Biochemist: The target is UPF0235 protein HKL88_03175 from a Bacteroidia bacterium.

Target sequence: MLVIFVKVKPGASHNELHVESPNMLSVKIKAKPVDGQANRYLVDYLAEKLNISRSKITIQKGASSRMKRIALGMVQSEWDEILKKISA

Starting nanobody, numbered sequentially: QVQLQESGGGLVQAGGSLRLSCKASGITIGSYTMTWYRQAPGKERELVALIDTKDDTETVDSVKGRFTISRDNVQNTVYLEMNNLKPEDTAVYYCNADPDYSTPDYWGQGTQVTVSS

In silico complex, binder last:
């Protein structure tokens, strides 16, 4: 329903999330950039950090690139509230 | 020093076309994800389109099929081809270079696009 973009740095020393704009996040994850491990790890990290179910997070495009197009199963007002919380 | 310079903005009638340019110096644009953002009066800045280091492109749904991002590595310039322009496309358009997460982004000063009905 709602689409955001996430720029990912895999293989980092720690997990980190930064809001670049209301529709773009920058994320570091510890998972290596091979196979599907990085994408699964990213979804798990986003679910935890955004406090939402993994089922609400779908990687639509960019499975093999650092810039991911991600669908969130929510409406704009829910996303706006999440942005307030993680930007604080 | 890194510098991004946007140009090509202006006033255009609805349905018209513009091509924005972002000329870079101090970096090689082929090594960066290059992004166009826009900011309309009273609104938050939003992503419009990007081109990554593998030349894969993404556009947001509101402009998909109308806007195309491209780059010319010889001229060190990124373009945003805007077709079938609508009044809601009125905004200041910014060029951005997305380096590694540990390095701050580089931003241009912006170019105004105004679409009249």
């Amino acid at each position: 329903m709602l689409v955001i973009f996430v720029k990912v740095k895999p293989g980092a020393s720690h997990n980190e999330l930064h809001v670049e704009s209301p529709n773009m996040l920058s994320v570091k994850i510890k998972a290596k950039p091979v196979d599907g491990q990085a994408n699964r790890y990213l979804v798990d990290y986003l679910a935890e950090k955004l406090n939402i179910s993994r089922s609400k997070i779908t990687i639509q495009k960019g499975a093999s690139s650092r810039m991911k197009r991600i669908a969130l199963g929510m409406v704009q007002s829910e996303w706006d509230e999440i942005l307030k919380k993680i930007s604080a | 020093q890194v510098q991004l310079q946007e140009s090509g903005g202006g006033l255009v009638q609805a349905g018209g076309s513009l091509r924005l340019s972002c000329k870079a110096s101090g970096i090689t644009i082929g090594s960066y994800t290059m992004t166009w953002y826009r900011q309309a009066p009273g609104k938050e800045r939003e992503l419009v389109a990007l081109i990554d280091t593998k030349d894969d492109t993404e556009t947001v749904d509101s402009v998909k099929g109308r806007f195309t991002i491209s780059r010319d590595n010889v001229q060190n310039t990124v373009y945003l081809e805007m077709n079938n322009l609508k009044p809601e496309d009125t905004a200041v358009y910014y060029c951005n270079a997305d380096p590694d997460y540990s390095t701050p982004d580089y931003w241009g000063q912006g170019t105004q696009v105004t679409v009249s009905s």

Structural biologist: All structures and outcomes here are computed predictions, untested by experiment.

Biochemist: Take D52G with D100N. In the binder, Asp52 has no steady contact, while Asp100 forms a salt bridge with target Lys9. Is this variant predicted to at least match the starting baseline?

Structural biologist: No, it falls short, and no reliable pose emerges. Losing the charge pair may matter, but the edits can't be separated.

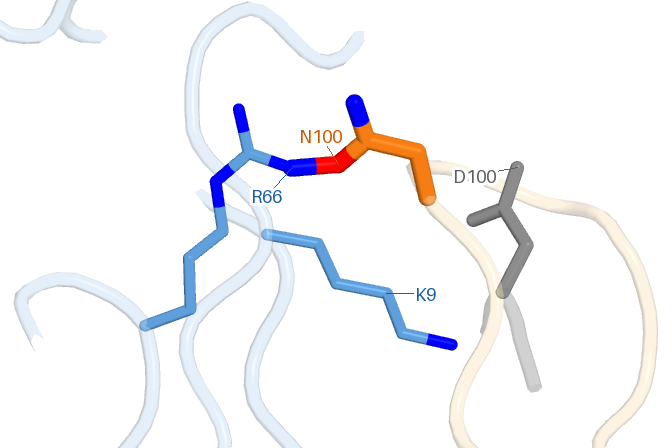
D100N near target Lys9 and Arg66, with the old side chain gray, the new orange and target residues blue. Only one of the repeated predictions is pictured each time, with dashes for its possible hydrogen bonds; the description keeps to bonds found in a majority of the models.

Biochemist: Do E58M, D98Y and Y101H leave predicted affinity intact? The old residues touch target Phe5, Lys7 and the Lys9/Ser26/Lys28 patch, respectively.

Structural biologist: No, it drops. The model can't place this variant confidently, so contacts offer no explanation.

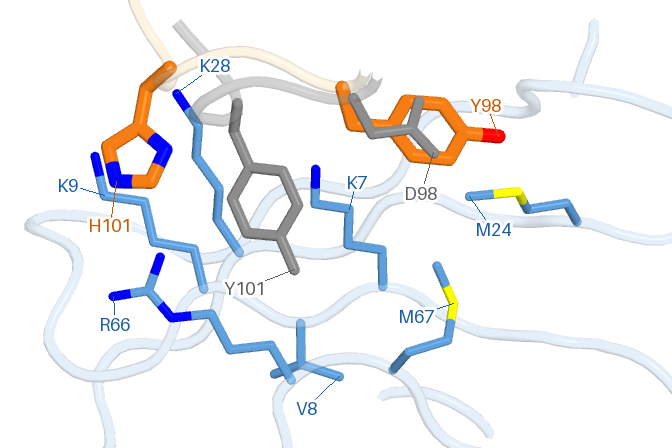
Y101H and D98Y, overlaid near target Lys7, Lys9 and Lys28.

Biochemist: Would E58D, D98F and P99D strengthen predicted binding? Binder Glu58 rests on target Phe5 and Asp98 on target Lys7, while Pro99 has no steady partner.

Structural biologist: Yes, greatly, making this the baseline. Asp58 keeps Phe5 and adds a salt bridge to target Arg69, Phe98 lies against Lys7, and Asp99 has no steady partner. Binder Asp100 now pairs with target Arg66. Better charge pairing and a ring against lysine's hydrocarbon stem could both contribute.

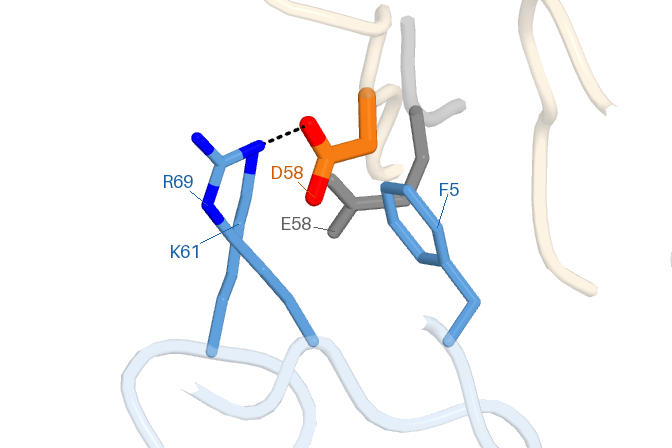
E58D beside target Phe5, Lys61 and Arg69.

Biochemist: F98N and D100R alter those contacts with target Lys7 and Arg66. Does the variant meet the baseline?

Structural biologist: No, it is predicted to bind less well. Asn98 only grazes both residues, and Arg100 has a backbone hydrogen bond to Arg66 in place of the salt bridge. Reduced packing and an added positive charge probably suit this basic patch poorly.

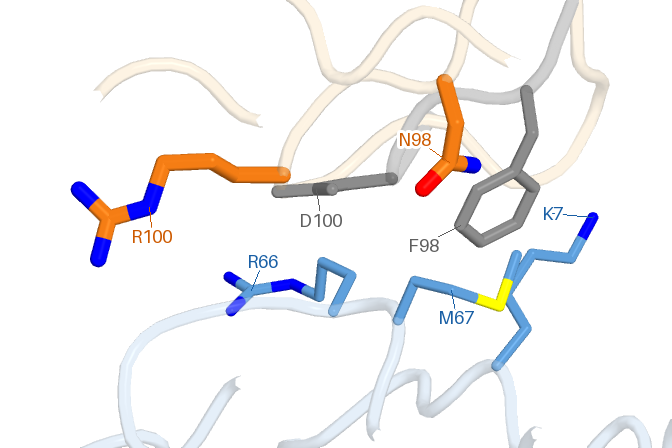
D100R and F98N near target Lys7 and Arg66.

Biochemist: Does modelled affinity survive T33I and T57P? In CDR1, Thr33 touches target Met67; in CDR2, the Thr57 backbone hydrogen-bonds to target Lys61.

Structural biologist: Predicted affinity actually rises, so both edits stay. Both contacts persist, and binder Asp56 gains a salt bridge to Lys61. Isoleucine may suit the greasy methionine better, while proline may steady its loop.

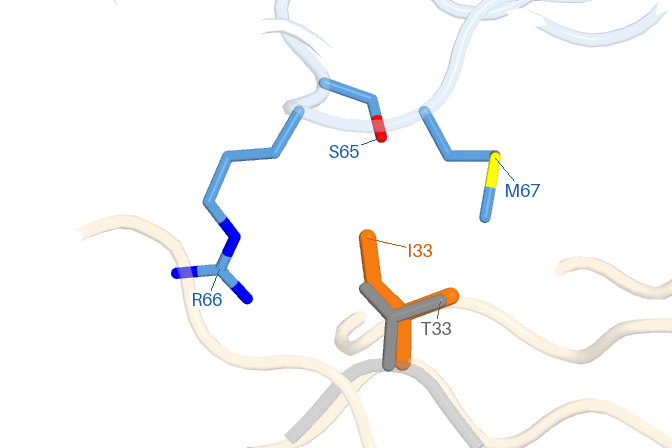
T33I beside target Ser65, Arg66 and Met67.

Biochemist: Are Y101D and T103G expected to tighten binding? In CDR3, Tyr101 leans on target Lys9, and Thr103 has no lasting contact.

Structural biologist: No, predicted binding stays about the same, and the baseline stands. Asp101 finds no steady partner and Gly103 brushes Lys9, suggesting the tyrosine contributes little.

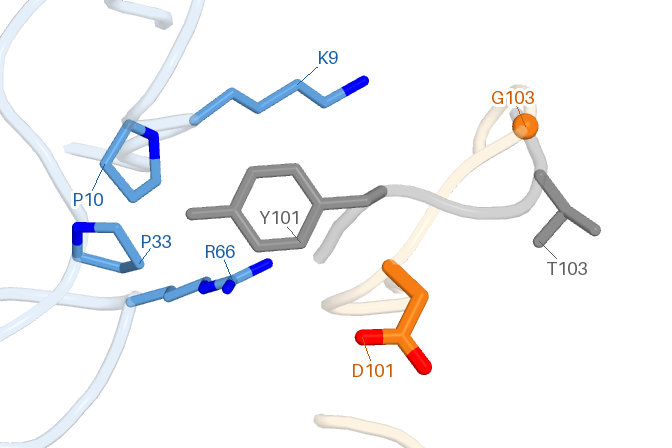
Y101D and T103G near target Lys9, Pro10 and Arg66.

Biochemist: Consider L50R, D58T, Y101T and D105P. On the target, Leu50 covers Phe5 and Met67, Asp58 meets Phe5 and Arg69, Tyr101 touches Lys9, and Asp105 pairs with Lys7 near Glu20. Is this at least as good?

Structural biologist: No, it is predicted to fall far short, with no dependable pose. Removing two salt bridges and putting a charge against a hydrophobic patch are plausible causes.

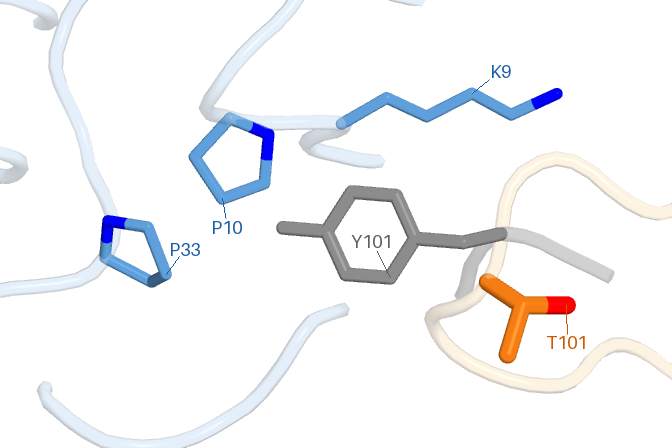
Y101T, overlaid near target Lys9, Pro10 and Pro33.

Biochemist: Is computed affinity preserved with T35V, L50Y and Y101F? Binder Thr35 grazes target Met67, Leu50 covers target Phe5 and Met67, and Tyr101 touches target Lys9.

Structural biologist: Yes, predicted affinity holds, though the baseline stays. Val35 and Tyr50 keep those contacts, while Phe101 only skims Lys9. Position 50 seems to have room for a ring.

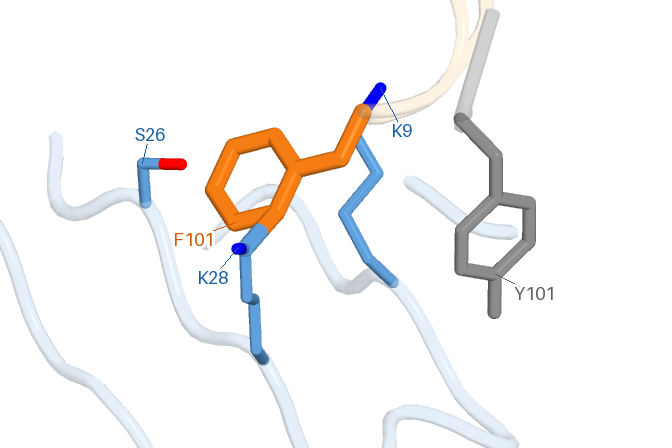
Y101F near target Lys9, Ser26 and Lys28.

Biochemist: Would Y101D alone, replacing the ring against target Lys9, strengthen modelled binding?

Structural biologist: No, the prediction hardly moves, so it isn't adopted. Asp101 makes no lasting contact, which indicates that the ring is dispensable here.

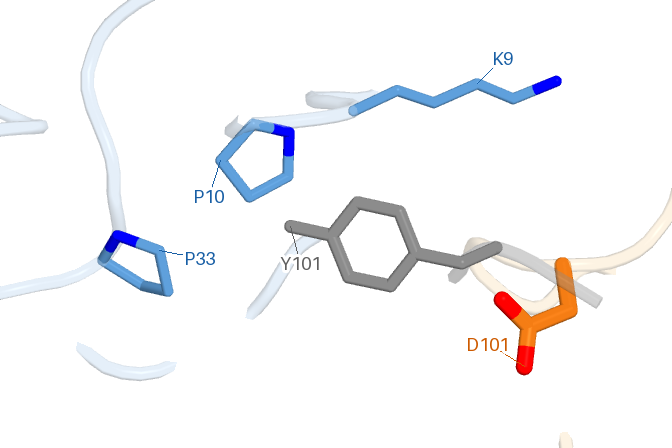
Y101D near target Lys9, Pro10 and Pro33.

Biochemist: Do I33Q, D99I, D100H and Y101D clear the bar? On the target, Ile33 touches Met67, Asp99 now pairs with Arg66, Asp100 rests on Arg66, and Tyr101 on Lys9.

Structural biologist: No, the prediction is much worse. Gln33 hydrogen-bonds to target Ser65 and the Met67 backbone, but Ile99 and His100 scarcely reach Arg66, and Asp101 just brushes Lys9. Stripping both acids from beside Arg66 may outweigh the new bonds.

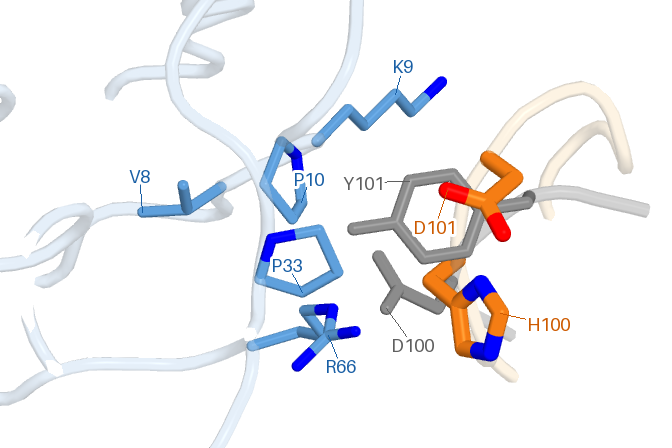
Y101D and D100H near target Lys9 and Arg66.

Biochemist: Do Y32H, Y101D, T103G and P104G leave computed affinity intact? Of these binder residues, only Tyr101 has a steady contact, with target Lys9.

Structural biologist: It is predicted to increase, and this becomes the baseline. Asp101 makes a backbone hydrogen bond to target Arg66, and Gly103 lightly touches the target. Binder Asn96 and Asp100 gain hydrogen bonds to target Lys7 and Ser65, though some bonds to target Lys61 and Arg69 go. Y101D with T103G was neutral earlier, so His32 or Gly104, neither in steady contact, may help CDR3 resettle.

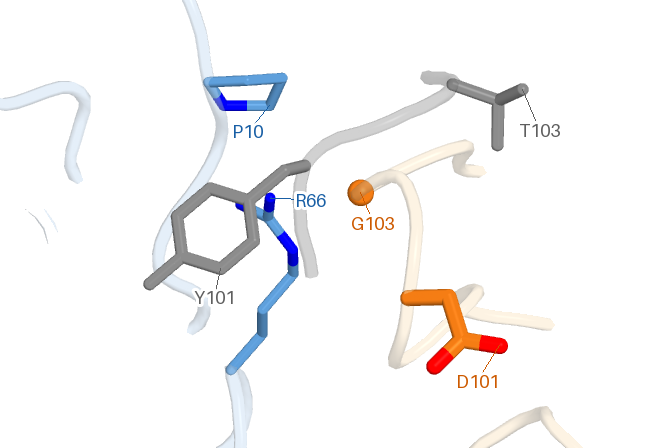
Y101D and T103G near target Pro10 and Arg66.

Biochemist: Are L50I and F98I expected to improve binding? Leu50 sits on target Phe5, and Phe98 now spans target Lys7, Lys9 and Arg66.

Structural biologist: No, predicted binding weakens sharply. Ile50 touches Phe5 and target Met67, but Ile98 reaches only Lys7, and the bonds from binder Asn96 and Asp100 to target Lys7 and Ser65 vanish. The broad ring may support the surrounding loop.

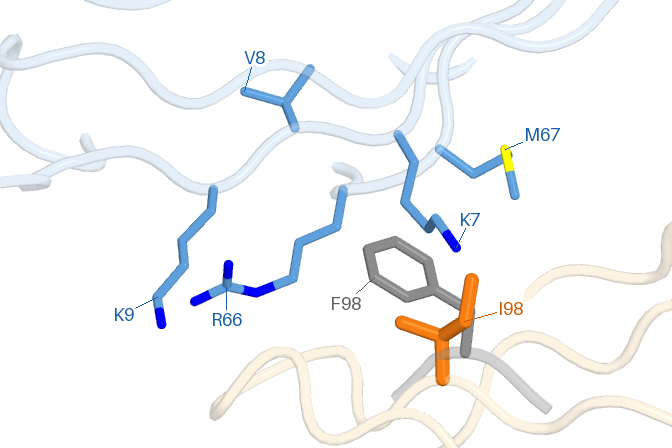
F98I among target Lys7, Lys9 and Arg66.

Biochemist: What about D58Y with F98E? Asp58 touches target Phe5 and pairs with target Lys61 and Arg69, while Phe98 spans target Lys7, Lys9 and Arg66. Does it match the baseline?

Structural biologist: No, it is predicted to be far weaker. Tyr58 lies on target Val3 and Phe5, and Glu98 pairs with target Lys7. One new salt bridge apparently can't replace two, plus the ring's packing.

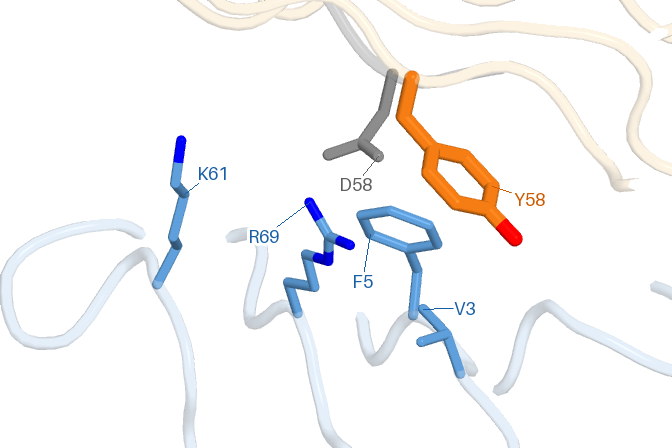
D58Y near target Val3, Phe5, Lys61 and Arg69.

Biochemist: Does modelled affinity withstand D100V and D105I? Asp100 hydrogen-bonds to target Ser65 and Arg66. Asp105 pairs with target Lys7 and Lys9 but sits near the like-charged target Glu20.

Structural biologist: No, predicted affinity drops steeply. Val100 keeps a backbone bond and packs against Arg66, while Ile105 merely grazes Glu20 and target Ser26. The lost polar contacts probably outweigh any relief from repulsion.

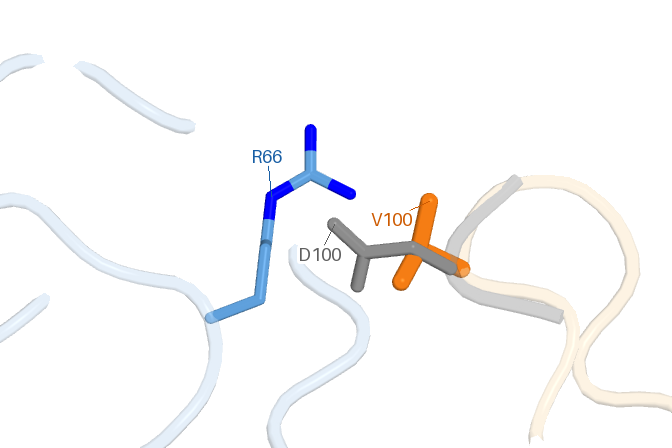
D100V beside target Arg66.

Biochemist: Would L50M, F98I and D101E tighten predicted binding? On the target, Leu50 touches Phe5, Phe98 spans Lys7, Lys9 and Arg66, and the Asp101 backbone bonds to Arg66.

Structural biologist: No, modelled binding is much weaker instead. Met50 and Glu101 preserve their contacts, but Ile98 again reaches only Lys7, and the same neighboring hydrogen bonds disappear. That repetition points toward F98I without isolating it.

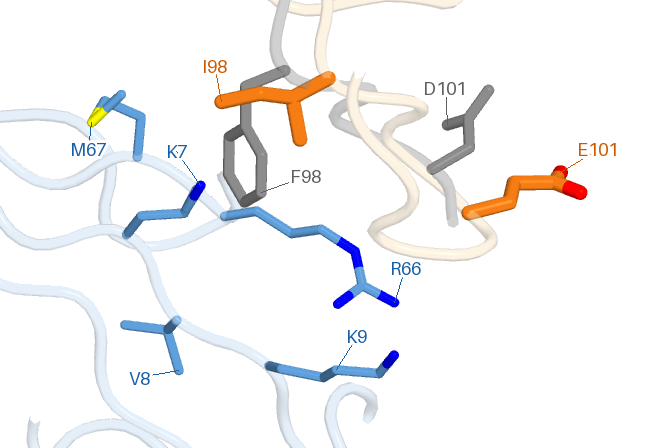
F98I and D101E near target Lys7, Lys9 and Arg66.

Biochemist: D58Q alone replaces the acid that touches target Phe5 and pairs with target Lys61 and Arg69. Does it reach the baseline?

Structural biologist: No, it is predicted to fall well below. Gln58 keeps Phe5 and hydrogen-bonds to Arg69, but both salt bridges go. Charge likely matters, and so may length, since the starting glutamate formed neither bridge.

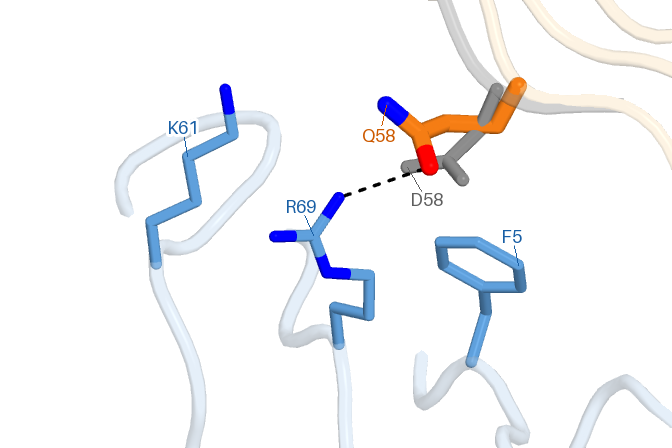
D58Q beside target Phe5, Lys61 and Arg69.

Biochemist: Does I29F, at a CDR1 position without steady target contact, leave computed affinity unchanged?

Structural biologist: No, predicted affinity rises, giving a new baseline. Phe29 has no steady contact either, but binder Asp52 gains a salt bridge to target Lys61, and binder Asp56 packs against that lysine. The effect seems indirect, perhaps through loop packing.

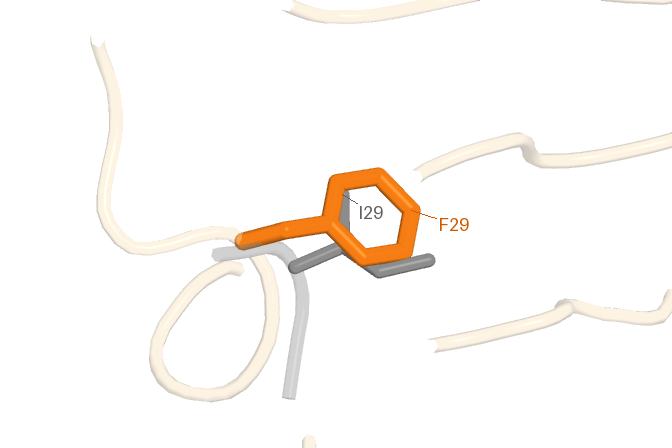
I29F, with no target residue close enough to draw.

Biochemist: Are D58Y, D100N, S102A and D105Y expected to strengthen binding? On the target, Asp58 pairs with Lys61 and Arg69, Asp100 bonds to Ser65 and Arg66, Ser102 skims Pro10 and Arg66, and Asp105 pairs with Lys7 and Lys9.

Structural biologist: No, predicted binding is far weaker, and the pose is uncertain. Removing three acids from a basic interface is the likely reason.

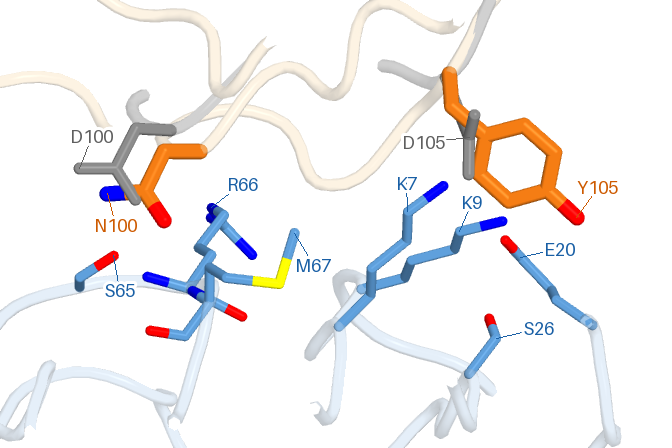
D105Y and D100N, overlaid near target Lys7, Lys9, Ser65 and Arg66.

Biochemist: Is F98Y with S102R at least as good? Phe98 spans target Lys7, Lys9 and Arg66, and Ser102 skims target Pro10 and Arg66.

Structural biologist: No, it is predicted to be much worse. Tyr98 trades Lys9 for target Met67 and hydrogen-bonds to the target's Val8 backbone, while Arg102 grazes Arg66. Binder Asp52 loses its bridge to target Lys61. Either a shifted ring or repulsion between the arginines could be responsible.

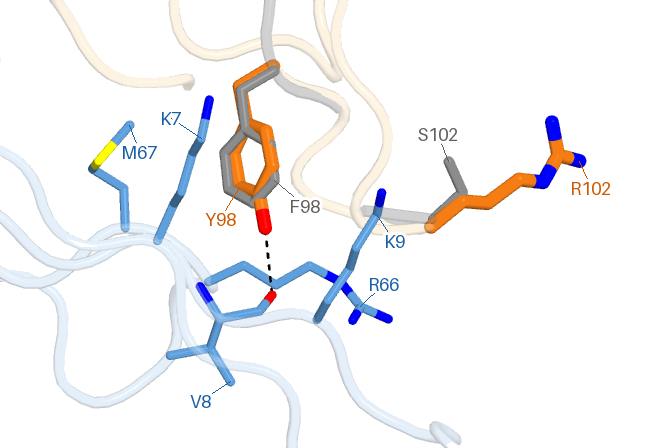
F98Y and S102R near target Lys7, Val8, Arg66 and Met67.

Biochemist: Which design comes out best overall?

Structural biologist: The baseline carrying I29F, which has a confident modelled interface and is predicted to bind far better than the start.

Its sequence: QVQLQESGGGLVQAGGSLRLSCKASGITFGSHIMTWYRQAPGKERELVALIDTKDDPDTVDSVKGRFTISRDNVQNTVYLEMNNLKPEDTAVYYCNAFDDDSGGDYWGQGTQVTVSS

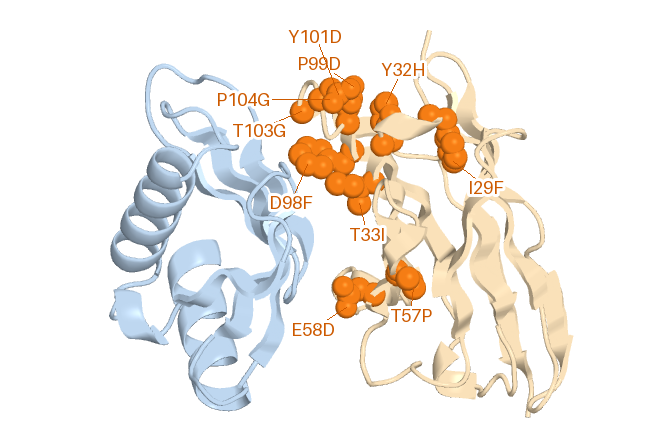
The final complex, with the target pale blue, the binder pale orange and side chains that differ from the start as orange spheres.

Biochemist: What does this target want from a binder?

Structural biologist: The predictions favor acids facing its basic residues. Binder Asp58, the best supported, joins Asp52 and Asp56 at target Lys61 and also pairs with target Arg69. Binder Asp105 pairs with target Lys7 and Lys9, while Asp100 hydrogen-bonds to target Ser65 and Arg66.

They also favor binder Phe98 across those Lys7, Lys9 and Arg66 side chains, and hydrophobic residues at binder positions 33, 47 and 50 over target Phe5 and Met67. In the binder, position 101 tolerates change, and Phe29 helps without direct contact.

Avoid neutralizing Asp58. Replacing Phe98, Asp100 or Asp105, or adding arginine at binder positions 50, 100 or 102, also looks unfavorable, though those edits always come with others.